Designing a minibinder against a phage tail protein

How does a helical binder cover a patch of exposed aromatic rings while also accommodating the charged and polar groups around it? That is the problem at this site on a phage tail protein, where strands present a tyrosine and a phenylalanine among arginines, a glutamate and a threonine, with loops alongside.

The target sequence is: MAGNDFGGRMTARLASGSLLSLRGNFTVMSAGQSNEAVTNQDGSTDRVGTPTAPRAEVTFKDASNVDFNTLMTAPRQNFTVHEEFTGVTHYFFNAFFSGEPSSNRLNGELSGLQIVAEAYRRG

The starting binder, whose 65 residues meet the site through two helices, is: SELVATLQDNLPILRAAQEMVDEDPGSRLYRRLFRDARRNLRDALDRAPRGNRDIERIRRAFGRV

Co-folded model of the target and the binder:
């Protein structure tokens, strides 16, 4: 059975035409539910499920031609993220950036962001 | 060109939305996402110049969706 090649360059494309290079982190949470355990006074444990939107933690290259203030206030749009080595494309429908961009000027990383979408598909 | 690249990116998005509708035809969300993706690509193609080989290929693919 052949192994898989993960990693490589990853780029995000917004339907508006913006192109962003990912740097270091792209973690997708697409299950749609978050569960917590609650311990009752009798010692039993309950599960509490909360619906969650599809989302991804992302770190981008802090390129000088990217205006994240404009991106943070832009209307929702479709995002795609393409993985070079796997050839997989991630589709985030009607998405926006959640969080607050944090720029590390020593390593050139723009972090603190999540992509949050109404729907998600991997192809 | 940037216009061609943008159009090339929007076509797979539309196909992905179509697949989601096919898998769950009763979903109002998926149908809206498909209609919005189709409208966005149609509007972009309507503004695009005629005669470009890559754009005309995209127009033909769009007509099949």

All structures here are predicted, and every change in binding is a computational model's assessment of them, with nothing measured. Each design alters the working design, meaning the best so far, and only improvements are carried forward.

What does Asp43Glu do in the binder's second helix? The prediction is essentially unchanged, so Asp43 stays. Neither acid makes steady contact with the target, and the extra methylene presumably has nothing to act on.

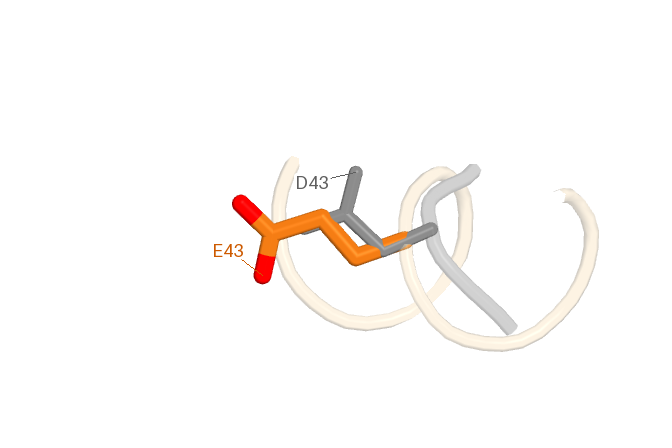
Asp43Glu is shown with the old side chain gray and the new one orange; target residues, blue in close-ups, are too distant to be drawn here. Only one of the repeated predictions is pictured each time, with dashes for its possible hydrogen bonds; the text goes by what most predictions agree on, which may be fewer bonds.

How does Asp9Asn fare in the first helix? It is favored by the calculation and enters the working design. The aspartate lies against target Arg13 and forms a salt bridge with it. The neutral amide gives up that bridge but stays against the arginine and adds a hydrogen bond to target Thr80, while binder Glu19 settles against target Arg121. Asparagine can both donate and accept hydrogen bonds, which may suit this spot better than a charge.

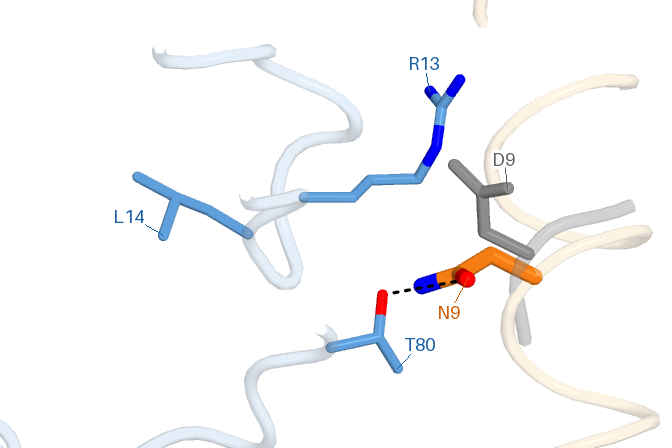
Asp9Asn is shown with target Arg13, Leu14 and Thr80.

What follows from Ala17Trp, farther along the first helix? It is predicted to destabilize the complex greatly, and Ala17 stays. The alanine methyl rests on target Phe93. With tryptophan, the model cannot place the binder reliably, so there are no new contacts to interpret. A likely inference is that the indole is too large for the space.

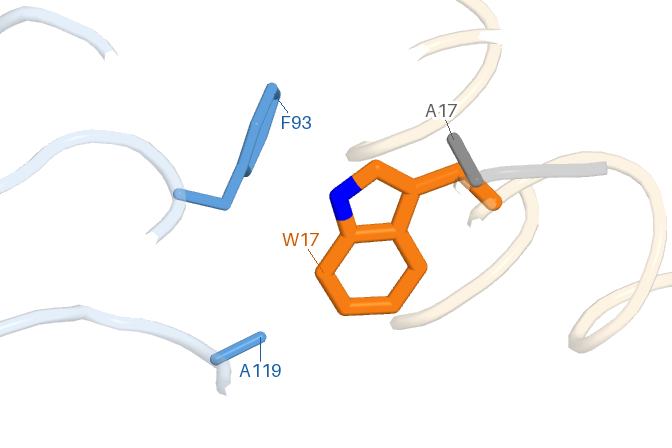
Ala17Trp is shown with target Phe93 and Ala119.

Does Glu19His in the first helix alter predicted binding? The two designs come out about level, and Glu19 is retained. Histidine still lies against target Arg121 but lacks the glutamate's salt bridge, suggesting that this charge pair contributes little overall.

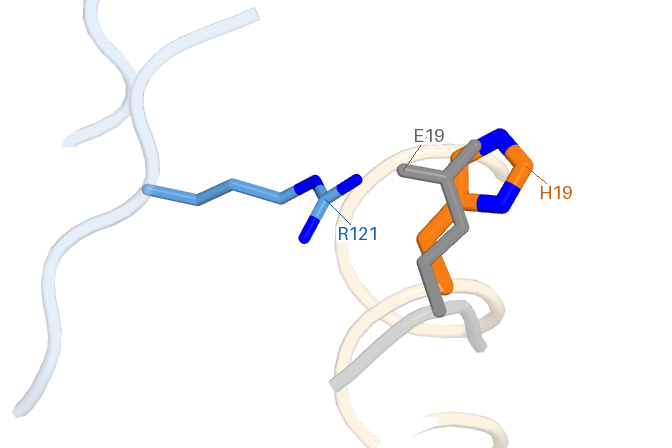
Glu19His is shown with target Arg121.

What is the effect of Ala16Val in the same helix? This design is predicted to bind more tightly and becomes the working design. Alanine touches only target Tyr91, whereas valine also reaches target Phe93 and Arg121. Elsewhere, binder Asn9 gains close contact with target Thr80, and binder Glu19 loses its hold on Arg121, salt bridge included. Broader nonpolar coverage of the rings probably outweighs that loss.

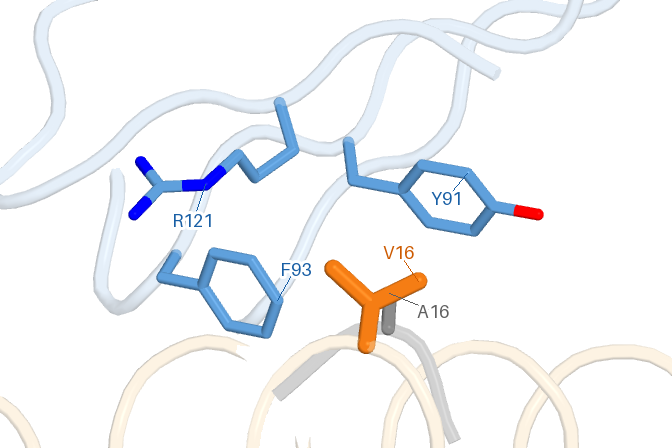
Ala16Val is shown with target Tyr91, Phe93 and Arg121.

And Pro12Asn, one helical turn earlier? It comes out far ahead in the prediction and is kept. Proline sits against target Tyr91, which asparagine only grazes, so the local contact does not explain the gain. However, binder Asn10 now meets target Ala15 and hydrogen bonds to its backbone. Proline lacks the backbone hydrogen that a regular helix uses, so replacing it may let the helix settle toward that target loop.

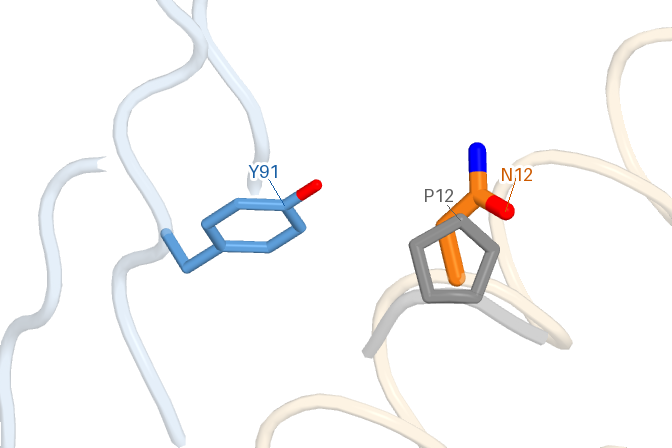
Pro12Asn is shown with target Tyr91.

How does the calculation treat Thr6Tyr, early in the first helix? The change is computed to be unfavorable, so Thr6 remains. Threonine touches target Gly17. Tyrosine keeps that contact, reaches target Ala15 and hydrogen bonds to its backbone, but binder Asn10 loses those same interactions with Ala15. The ring appears to displace a neighbor that serves the loop better.

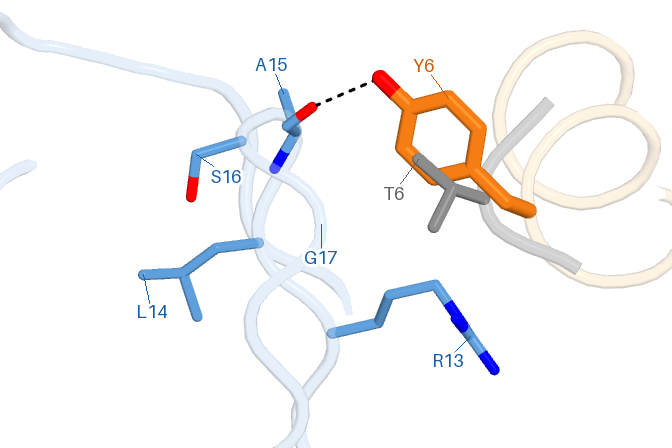
Thr6Tyr is shown with target residues Arg13 through Gly17.

What about Ala5Ser, next door? It makes no appreciable difference to the prediction and is not adopted. Both side chains merely brush target Arg13, and the added hydroxyl finds no steady partner on the target.

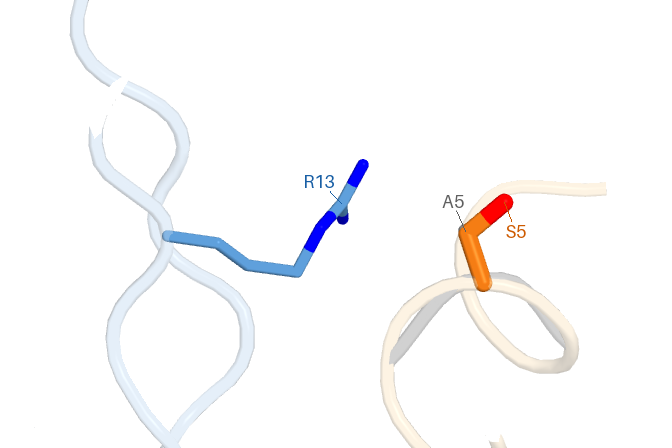
Ala5Ser is shown with target Arg13.

What happens with Ile13Arg, in the middle of the binder's first helix? The design is predicted to bind more weakly, and isoleucine stays. It nestles among target Asn78, Thr80, Tyr91 and Phe93. Arginine preserves most of this packing and hydrogen bonds to target Thr80 and the backbone of target Phe79 and Phe92, while binder Asn12 gains contact with Tyr91. Yet binder Thr6 leaves target Gly17, and binder Asn10 leaves target Ala15. Accommodating the long, charged chain may shift the helix at a cost that the new bonds cannot repay.

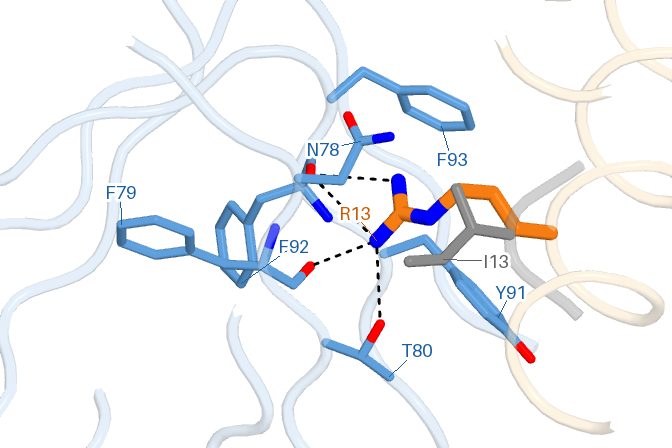
Binder Ile13Arg is shown with target Asn78, Phe79, Thr80, Tyr91, Phe92 and Phe93.

Where does Asn10His, also in the first helix, leave the prediction? About where it stands already, so Asn10 is retained. Histidine reproduces both the contact with target Ala15 and the hydrogen bond to its backbone, suggesting that either polar group can do this job. Binder Asn12 also gains contact with target Tyr91, without evident benefit.

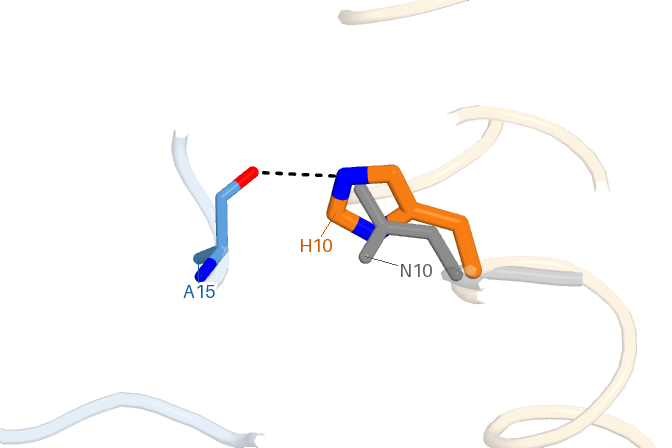
Asn10His is shown with target Ala15.

How does Leu33Trp fare in the second helix? It is strongly disfavored by the calculation and is discarded. Leucine lies on target Phe93. Tryptophan instead meets target Asn94, Glu118 and Ala119, hydrogen bonding to the glutamate. Binder Leu29 loses its packing against Glu118, as does binder Asn10 against target Ala15, although binder Thr6 and Asn12 gain contacts. The bulky ring probably unsettles both helices while giving up a useful nonpolar fit.

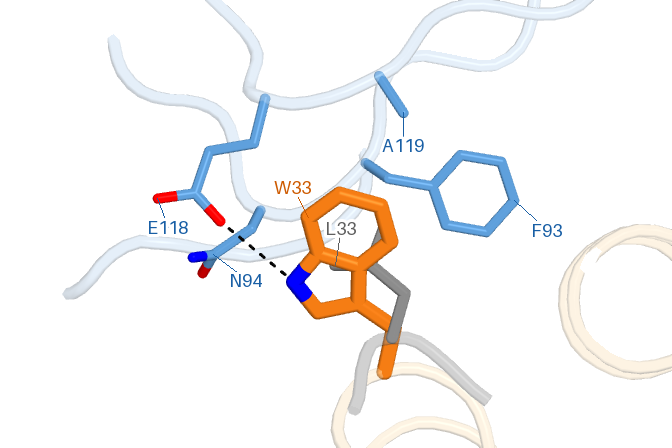
Leu33Trp is shown with target Phe93, Asn94, Glu118 and Ala119.

What does Met20Glu do, late in the first helix? It comes out behind in the prediction, leaving Met20 in place. Methionine spans target Phe93 and Arg121. Glutamate stays against the arginine and forms a salt bridge, but loses the ring, and binder Tyr30 loses its hydrogen bond to Arg121. The charge pair seems a poor exchange for these interactions.

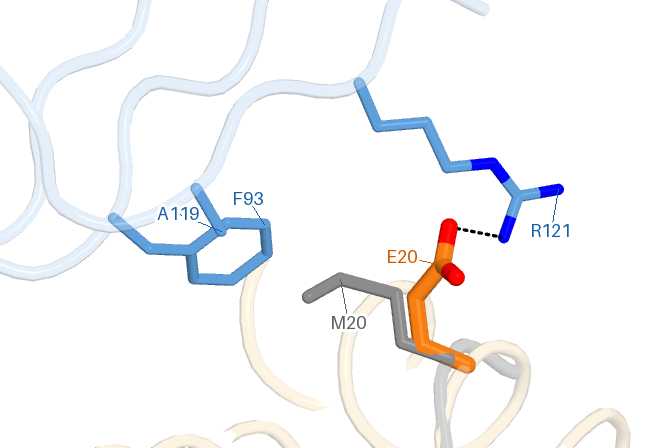
Met20Glu is shown with target Phe93, Ala119 and Arg121.

What of the shorter acid, in Met20Asp? It too is predicted to destabilize the complex relative to the working design. Aspartate forms a salt bridge with target Arg121 but keeps none of methionine's packing, and the bond from binder Tyr30 again disappears. Both acids suggest that this position benefits from nonpolar reach to target Phe93, and methionine stays.

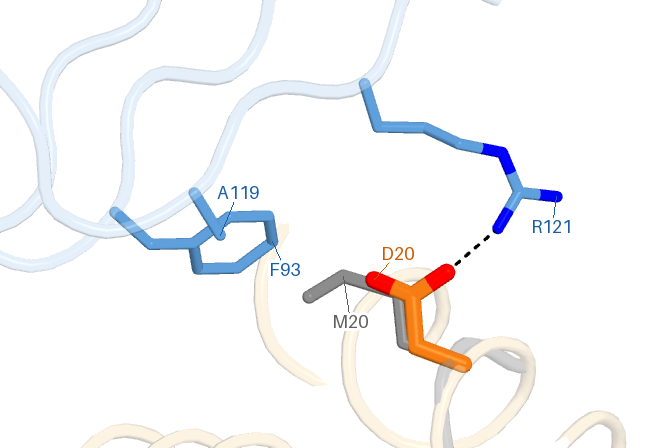
Met20Asp is shown with target Phe93, Ala119 and Arg121.

How does the binder respond to Ile13Asn? The calculation shows no clear preference, so Ile13 remains. Asparagine keeps contact with target Asn78 and Tyr91, loses target Phe93, and replaces packing against target Thr80 with a hydrogen bond. Binder Leu33 also reaches target Asn94. A compact polar residue is thus tolerated, which suggests that arginine's difficulty here lies in its length or charge.

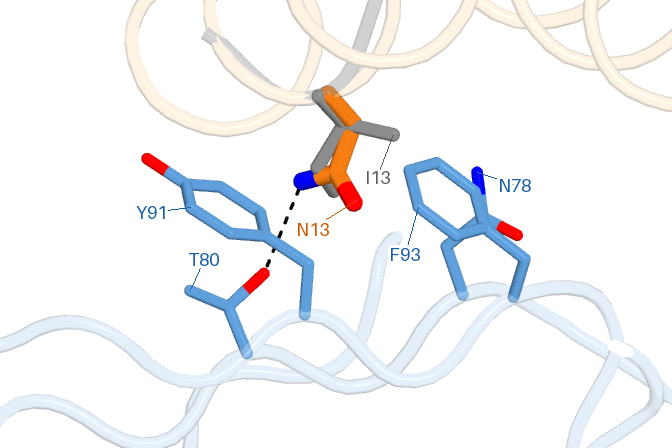
Ile13Asn is shown with target Asn78, Thr80, Tyr91 and Phe93.

What comes of lengthening a first-helix amide with Asn9Gln? The change is disfavored by the calculation and is dropped. Glutamine still lies against target Arg13 but loses asparagine's packing and hydrogen bond with target Thr80. A new hydrogen bond from binder Thr6 to that arginine apparently fails to compensate. The extra methylene probably carries the amide out of position.

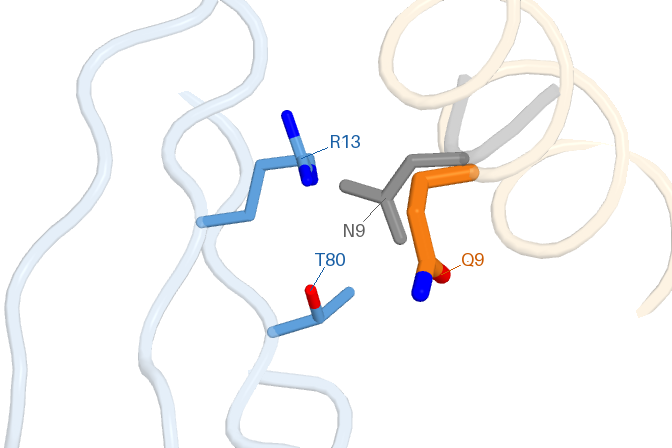
Asn9Gln is shown with target Arg13 and Thr80.

Does Arg32Tyr in the second helix shift the balance? Predicted binding is about the same, and Arg32 stays. Its salt bridge with target Glu118 gives way to a glancing contact with target Asn94. The bridge may be worth little because water can satisfy both charges when they are apart.

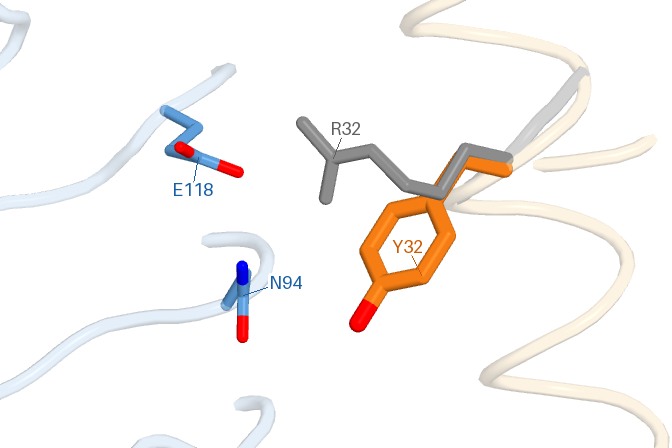
Arg32Tyr is shown with target Asn94 and Glu118.

What does Asn9Tyr do in the first helix? It is computed to be highly unfavorable, so Asn9 is retained. Tyrosine touches target Arg13 and Thr80, as asparagine does, but makes no hydrogen bond to the threonine. Aspartate and glutamine also lack that bond and also trail asparagine. The contacts alone do not explain the size of this penalty, though the ring's bulk may contribute.

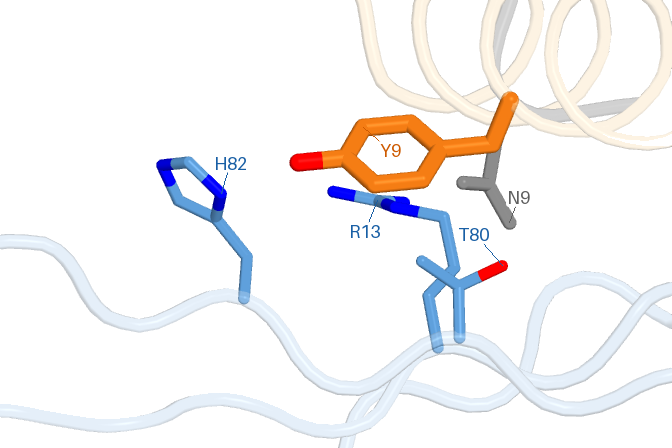
Asn9Tyr is shown with target Arg13, Thr80 and His82.

The best design overall carries Asp9Asn, Ala16Val and Pro12Asn. It comes out far ahead of the start in the prediction, with a confidently modelled interface.

Its sequence is: SELVATLQNNLNILRVAQEMVDEDPGSRLYRRLFRDARRNLRDALDRAPRGNRDIERIRRAFGRV

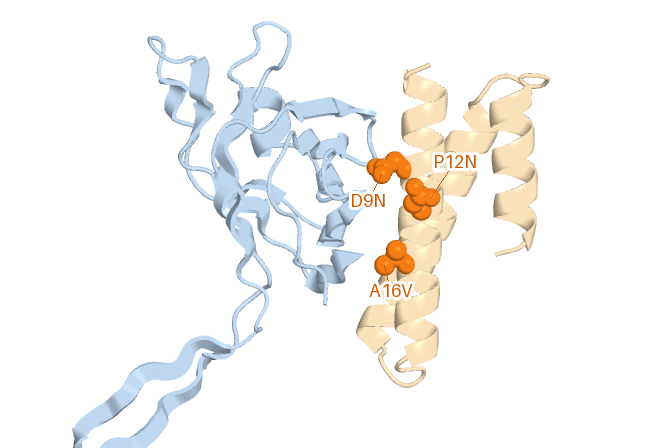
The whole final complex is shown with the target pale blue, the binder pale orange and the side chains that differ from the start as orange spheres.

What, then, does this target want from a binder? The predictions favor closely fitted, mostly nonpolar side chains over target Tyr91 and Phe93. On the binder, that means valine at 16, a small alanine at 17, methionine at 20 and leucine at 33, with isoleucine or the compact asparagine at 13. Beside this patch, they favor asparagine at binder position 9 to hydrogen bond with target Thr80, and asparagine or histidine at 10 to meet the backbone of target Ala15. Asparagine is strongly preferred to proline at binder position 12, possibly for the sake of helix shape.

The predictions disfavor large aromatics at binder positions 6, 9, 17 and 33, arginine at 13 and acids at 20. They are indifferent to the changes tried at 5, 19, 32 and 43, even where a salt bridge is lost. On this surface, any new hydrogen bond or charge pair has to be weighed against the packing and neighboring bonds it displaces.